Swaps in a minibinder against a Chloroflexota transcriptional repressor

The target was a transcriptional repressor from a Chloroflexota bacterium, possibly one domain of it.

Target sequence: MSIRSASRGSNLSRADWMLRRLADSGERMTEPREIVVRALSAETGVINPEALSYDLHPRGVGRATVYRTLDLLERYGMLTRVHVEGCHGYTLCDEGHHHHLLCSACGRVVPVDATGVEAEILRLAEQLKFRVDTHTLEFAGLCQACQKKTR

Starting binder sequence: SIKKEIKAIKEILKALAGLSEDQIKALNNGDYSILEEVIKALDAQGKKAAADFFDDFLDKYDDISGKYSKLVNALEKKLKELEAELAA

The two are predicted to dock like this:
């Protein structure tokens, strides 16, 4: 059995990348903030701030630090808000996967490579003589498993 | 020391009092980056002890949904506790 797990190494590498991004941007790096970043980097679905705060409170991390850290990560584009009906929270932004499909029944988050969609949006904006500074794309529906359960 | 903590809280309260109405509204609506900006400003002004104290205070502060006024009140309560302890 290898000591190094590829899946666990991926999560730790993501956390290290996020922490380095914050530090390089001039943000204060504290132990509680590191705890928050490492915990959320292991999430595979929608990050619920209240649930994260509850899970981290026994480790001495207060609610304010959880919310402050999430706001910073969103500001730097490492998280995105999910505002689809019945779902409230954040999803992680991987390189090349800035958008996600959200299952409104089970909370499964599927990353989507939206490079082609983004390119088309920019092309349309150029035709309209519009400068695009930011965009938001949110998709919600039912994953295959949840579709089968509703049949 | 108690005296250093009292000075730190007074510096934090002064920084919070300097927030604009728009910044206070943003904080009350869940824009917690306002608190990060306060901490950074204290650090940039050479008030590292106040920045560190505020960071530590917020790490244990659970009533963030209580908005700006409750945060100020919590800090003022801590200040009064330390002042009473110093006078004893």
């Amino acid at each position: 059995m290898s000591i190094r797990s590829a899946s666990r190494g991926s999560n730790l590498s993501r956390a290290d990348w996020m922490l380095r991004r914050l530090a390089d941007s001039g943000e204060r790096m504290t132990e509680p903030r590191e705890i928050v970043v490492r915990a959320l980097s292991a999430e595979t679905g929608v990050i619920n701030p209240e649930a994260l705060s509850y899970d981290l409170h026994p480790r001495g991390v207060g609610r304010a630090t959880v919310y402050r850290t999430l706001d910073l990560l969103e500001r730097y584009g490492m998280l995105t808000r999910v505002h689809v009906e019945g779902c409230h929270g954040y999803t992680l932004c991987d390189e090349g996967h800035h958008h996600h499909l959200l299952c409104s029944a089970c909370g499964r988050v599927v990353p989507v490579d939206a490079t082609g969609v983004e390119a088309e949006i920019l092309r349309l904006a150029e035709q309209l003589k519009f400068r695009v500074d930011t965009h938001t794309l949110e998709f919600a529906g039912l994953c295959q498993a949840c579709q089968k359960k509703t049949r | 020391s108690i005296k250093k903590e009292i000075k730190a809280i007074k510096e934090i309260l002064k920084a919070l009092a300097g927030l604009s109405e728009d910044q206070i509204k943003a904080l009350n609506n869940g824009d917690y980056s306002i608190l990060e900006e306060v901490i950074k400003a204290l650090d940039a002004q050479g008030k590292k002890a106040a920045a560190d104290f505020f960071d530590d205070f917020l790490d244990k502060y659970d009533d963030i949904s209580g908005k700006y006024s409750k945060l100020v009140n919590a800090l003022e309560k801590k200040l009064k506790e330390l002042e009473a302890e110093l006078a004893a």

All structures and binding effects described here were predicted computationally, not measured.

1. The first mutant changed binder aspartate 55 to phenylalanine in helix 4 and loop aspartate 62 to asparagine. It underperformed the starting design in silico, so that design stayed the reference. Asp55 had formed salt bridges with target Arg28 and Arg68, and Asp62 had hydrogen-bonded to target His57 and the Arg63 backbone. The mutant could not be placed reliably, perhaps because it shed negative charge beside arginines.

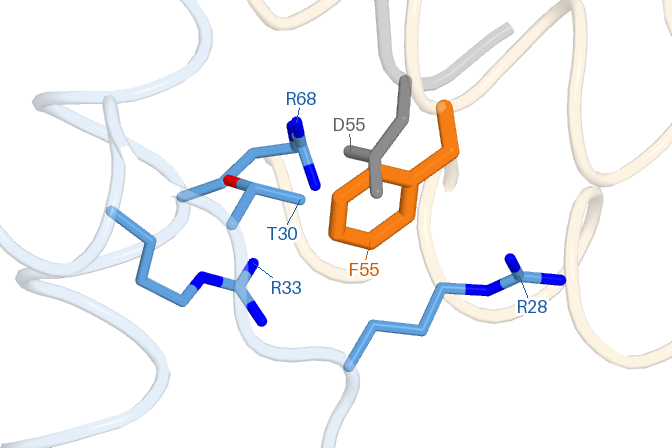
Binder aspartate 55 to phenylalanine near target Arg28, Thr30, Arg33 and Arg68, with the old side chain gray, the new one orange and target residues blue. Each close-up shows one of several predicted models, with close polar atoms joined by dashes; the text counts only contacts that most of the models share.

2. Swapping glutamate 37 to aspartate in helix 3 and loop isoleucine 64 to proline gave a mutant expected to be a stronger binder, which became the reference. Glu37 had only grazed target Arg75, whereas the shorter Asp37 formed a salt bridge with it. Pro64 gave up most of isoleucine's packing against target Arg63 and Ala64, but may have stiffened the loop.

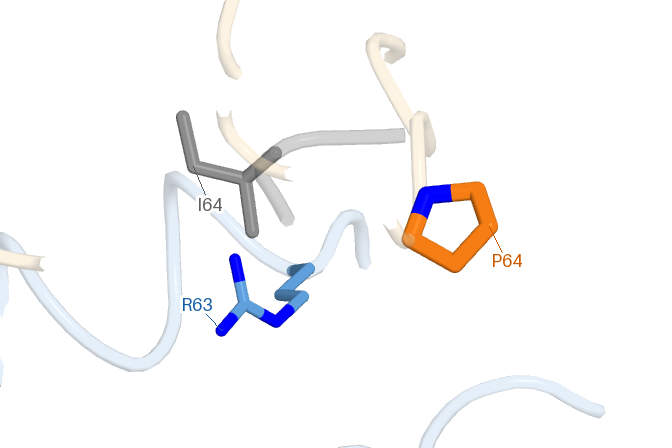
Isoleucine 64 to proline beside target Arg63, with the old binder laid onto the new pose.

3. With isoleucine 39 to lysine in helix 3 and loop aspartate 62 to glutamate, the mutant underperformed in silico and was dropped. Ile39 had brushed target Arg68, and Asp62 had hydrogen-bonded to target His57. No dependable pose emerged. Lysine may have been repelled by the arginine, or glutamate may have been too long.

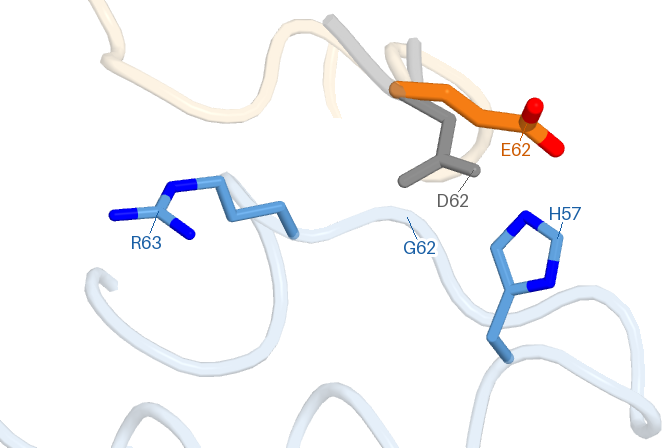
Aspartate 62 to glutamate near target His57, Gly62 and Arg63.

4. Next came lysine 40 to arginine in helix 3 and aspartate 52 to glutamate in helix 4. This mutant was expected to be a weaker binder and was set aside. Lys40 had sat near the like-charged target Arg75, while Asp52 had paired with target Arg28. Both swaps preserved charge, yet the pose became uncertain, suggesting that size or shape also mattered.

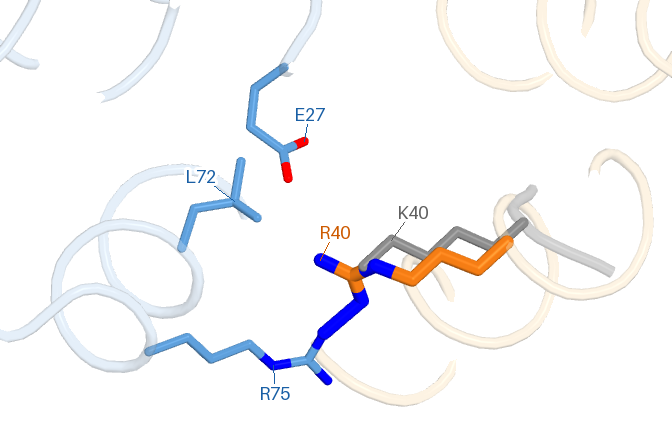
Lysine 40 to arginine near target Glu27, Leu72 and Arg75.

5. A mutant carrying tyrosine 32 to lysine in helix 3 and aspartate 59 to threonine in helix 4 underperformed by a wide margin in silico, leaving the reference unchanged. Tyr32 had rested against target Arg63, Ala64 and Tyr67. Asp59 had hydrogen-bonded to target Thr30 and Thr65 and paired with Arg68. Losing both the ring and the carboxylate plausibly explained why no reliable pose was found.

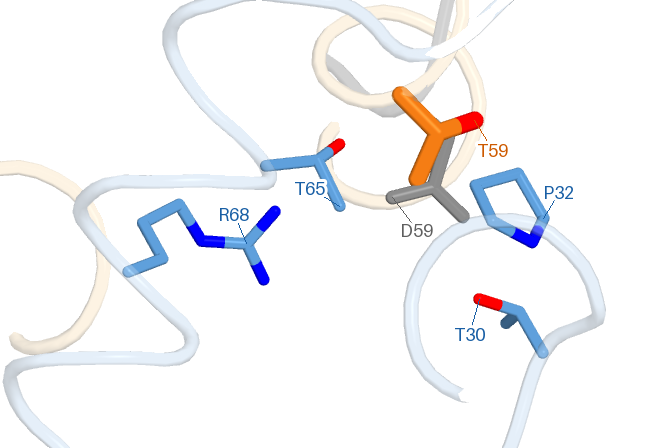
Aspartate 59 to threonine near target Thr30, Pro32, Thr65 and Arg68, with the mutant laid onto the earlier design's pose.

6. Changing glutamate 36 to aspartate in helix 3 and aspartate 55 to threonine in helix 4 produced a mutant that outperformed in silico and took over as the reference. Asp36 kept the salt bridge to target Arg68, added one to Arg33, and packed against Arg68 and Leu72. Thr55 still leaned on target Arg28 but lost aspartate's bridges to Arg28 and Arg68, so charge there appeared dispensable.

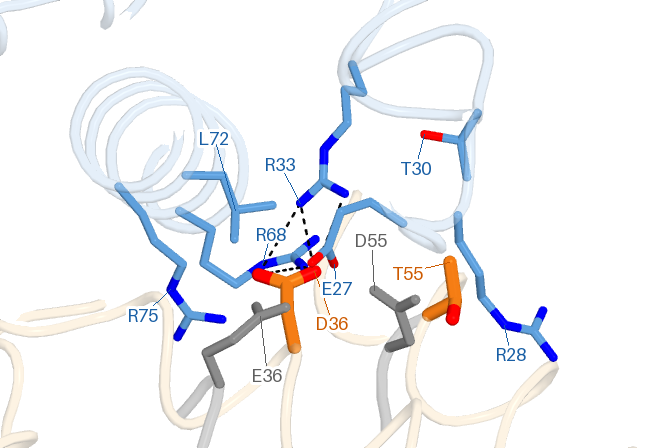
Glutamate 36 to aspartate and aspartate 55 to threonine among target Glu27, Arg28, Arg33, Arg68 and Leu72.

7. Two loop swaps, aspartate 62 to glutamine and proline 64 to serine, gave a mutant expected to be a weaker binder, and it was not kept. Gln62 lost the hydrogen bond to target His57 and only skimmed the surface. Ser64 retained proline's packing and backbone hydrogen bond with target Arg63, so any cost there may have come from added flexibility.

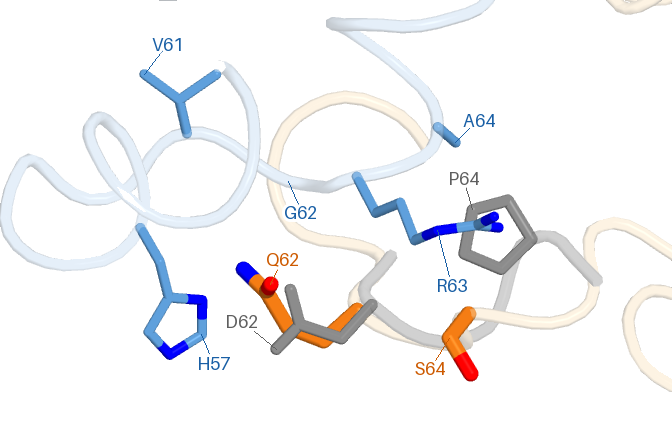
Aspartate 62 to glutamine and proline 64 to serine near target His57, Val61, Gly62, Arg63 and Ala64.

8. Alanine 51 to glycine in helix 4, with loop tyrosine 61 to lysine, performed about the same in silico, and the reference stood. Position 51 hardly reached target Arg28 in either form. Lys61 kept a backbone hydrogen bond to target Arg63 but lost the backbone bond and packing with Ala64, apparently at little net cost.

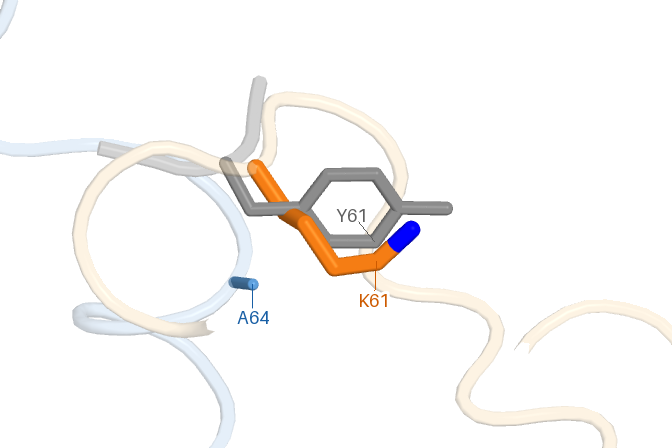
Tyrosine 61 to lysine beside target Ala64.

9. The mutant with serine 33 to glycine in helix 3 and loop proline 64 to glutamine underperformed in silico and was discarded. Ser33 had packed against target Asp71 and Leu72 and hydrogen-bonded to Arg75; glycine, lacking a side chain, kept only faint contact. Gln64 also lost proline's hold on target Arg63, so either swap could have contributed.

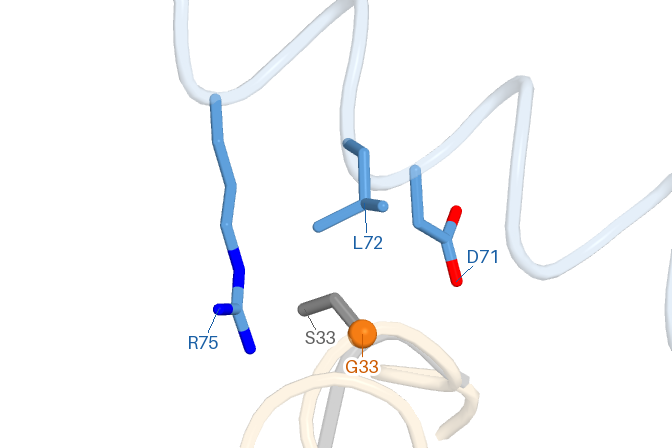
Serine 33 to glycine near target Asp71, Leu72 and Arg75.

10. Isoleucine 39 to glutamate in helix 3 was then paired with proline 64 to glutamine in the loop. The mutant was expected to be a much weaker binder, and the reference remained. Glu39 still packed against target Arg28 and gained a salt bridge to Arg68, while Gln64 this time kept its contacts with target Arg63. Binder Tyr32 lost packing with target Asp71, and binder Tyr61 a backbone bond to target Ala64, but the contacts did not readily explain so large a drop.

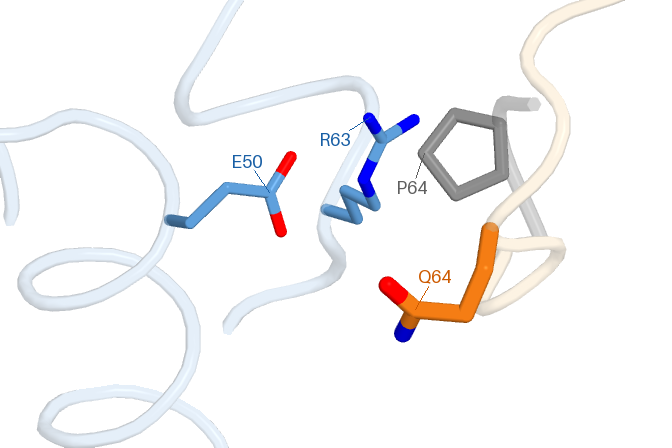
Proline 64 to glutamine near target Glu50 and Arg63, with the old binder laid onto the new pose.

11. Swapping tyrosine 32 to glutamate in helix 3 and aspartate 59 to glycine in helix 4 gave a mutant that underperformed heavily in silico and was rejected. Tyr32 had lain against target Tyr67, Arg68 and Asp71, and Asp59 had linked target Thr30, Thr65 and Arg68. As in mutant 5, the pose became unreliable, suggesting that at least one of these residues anchored the interface.

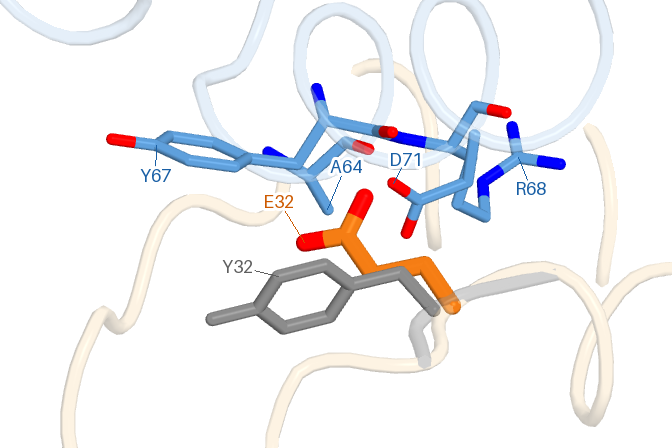
Tyrosine 32 to glutamate near target Ala64, Tyr67, Arg68 and Asp71, with the mutant laid onto the earlier design's pose.

12. Loop serine 65 to alanine, together with tyrosine 68 to leucine in helix 5, outperformed in silico and became the reference. Ser65 had just grazed target Arg63, and Ala65, Tyr68 and Leu68 of the binder made no lasting target contact. The contacts left the gain unexplained, though the binder's own fold may have benefited.

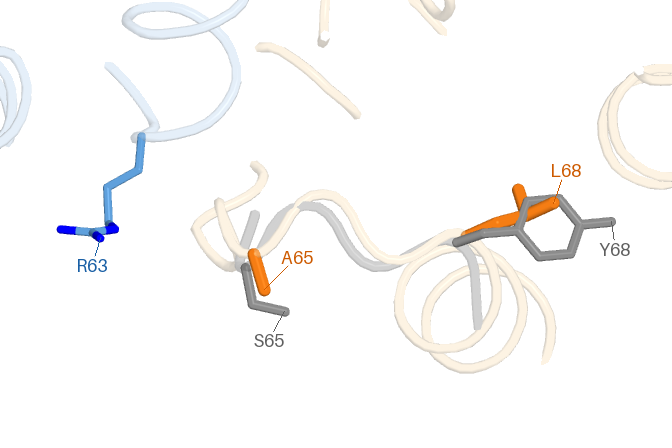
Serine 65 to alanine and tyrosine 68 to leucine, with target Arg63 drawn.

13. The loop swaps aspartate 31 to glutamate and lysine 67 to asparagine yielded a mutant expected to be a stronger binder, and both were carried forward. Asp31 had sat close to target Asp71, whereas Glu31 scarcely touched it, possibly easing repulsion. Position 67 stayed off the target. New hydrogen bonds joined binder Ser33 to target Asp71 and the binder Gly30 backbone to target Arg81, although binder Asp62 lost its bond to the target Arg63 backbone.

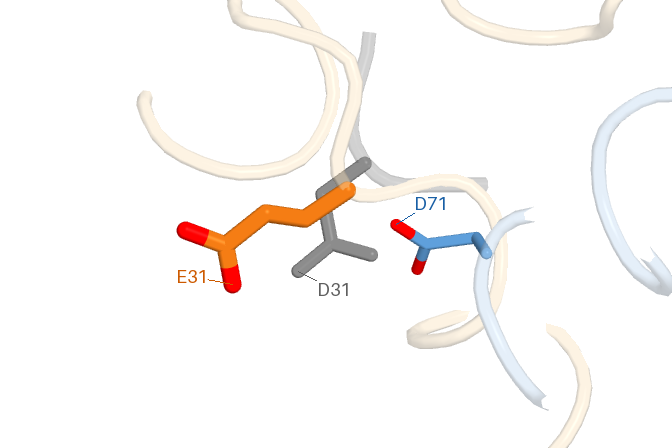
Aspartate 31 to glutamate beside target Asp71.

14. Aspartate 36 to glutamate and aspartate 43 to glutamate, both in helix 3, made a mutant that underperformed sharply in silico and was dropped. Glu36 kept the salt bridges to target Arg33 and Arg68, and Glu43 the one to Arg28. However, binder Ser33 lost packing with target Asp71, and binder Leu58 lost its backbone bond to target Thr65. The longer acids may have nudged the binder out of position.

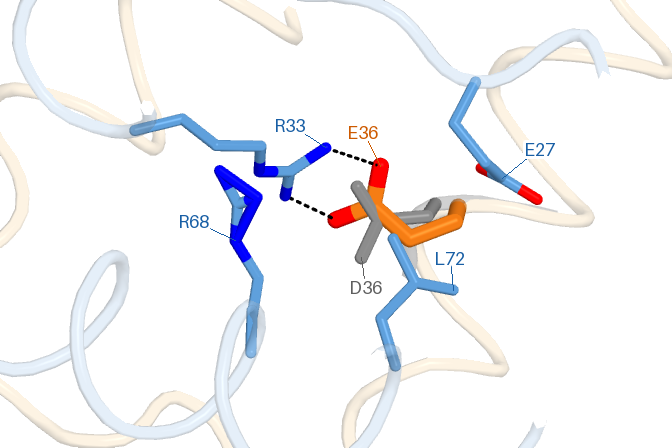
Aspartate 36 to glutamate among target Glu27, Arg33, Arg68 and Leu72.

15. Aspartate 43 to glutamate in helix 3 returned alongside alanine 49 to glutamate in helix 4. This mutant was expected to bind about as well as the reference, which was retained. Glu43 preserved the bridge to target Arg28, binder Thr55 gained a hydrogen bond to that arginine, and position 49 stayed clear of the target. This tolerance pointed to Glu36 as the likelier problem in mutant 14.

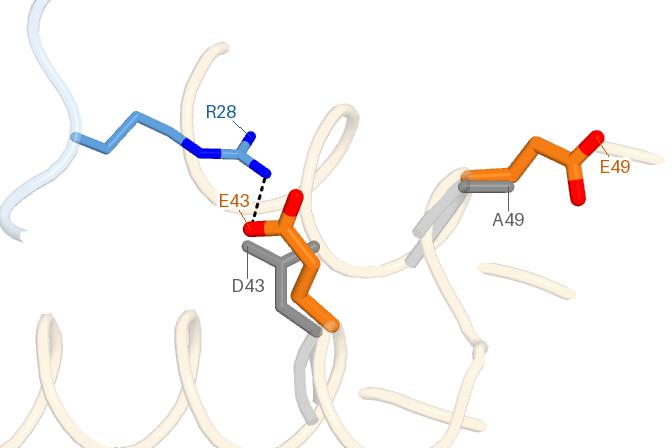
Aspartate 43 to glutamate and alanine 49 to glutamate, with target Arg28 drawn.

16. With loop glycine 30 to aspartate and tyrosine 32 to histidine in helix 3, the mutant was expected to be a weaker binder and was not adopted. His32 kept tyrosine's contacts with target Tyr67, Arg68 and Asp71. Asp30 lost glycine's backbone hydrogen bond to target Arg81, and binder Ser33 lost a bond to target Asp71. An acid near Asp71 may have been unwelcome, though the smaller ring could also have mattered.

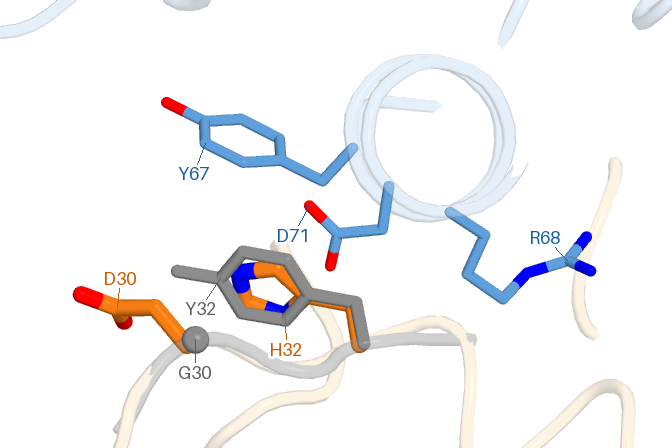
Tyrosine 32 to histidine and glycine 30 to aspartate near target Tyr67, Arg68 and Asp71.

The best design was mutant 13, which combined the swaps of mutants 2, 6, 12 and 13. It had a confidently predicted interface and far outperformed the start in silico.

Final binder sequence: SIKKEIKAIKEILKALAGLSEDQIKALNNGEYSILDDVIKALDAQGKKAAADFFTDFLDKYDDPAGNLSKLVNALEKKLKELEAELAA

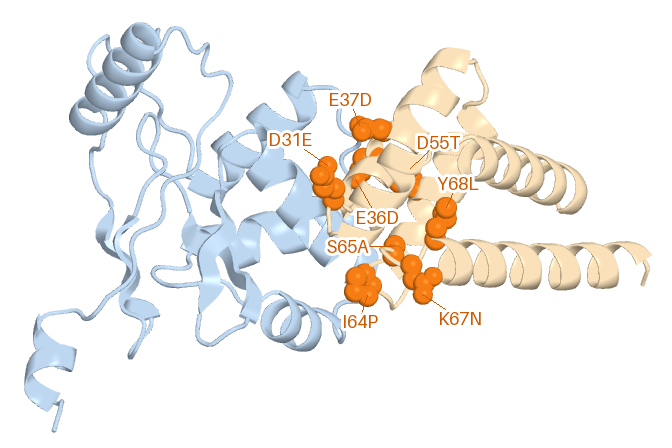
The whole final complex, with the target pale blue, the binder pale orange and side chains that differ from the start as orange spheres.

Because swaps came in pairs, the lessons for single positions remained inferences. The predictions favored a binder that met the target's arginines with well-placed acids: Asp36 for target Arg33 and Arg68, Asp37 for Arg75, Asp52 and either acid at 43 for Arg28, and Asp59 for Arg68, Thr30 and Thr65. They also favored binder Tyr32 against target Tyr67 and Arg68, Ser33 as a small hydrogen-bonding partner for target Asp71 and Arg75, and Gly30 near target Arg81. Binder Ile39 and Thr55 supplied uncharged packing on target Arg28, while Asp62 and Pro64 held the loop beside target Arg63.

The predictions argued against replacing binder Tyr32 and Asp59 together, lengthening Asp36, placing either charge at 39, altering Asp62 or Pro64, and crowding target Asp71 with acids. An extra salt bridge did not by itself guarantee stronger predicted binding.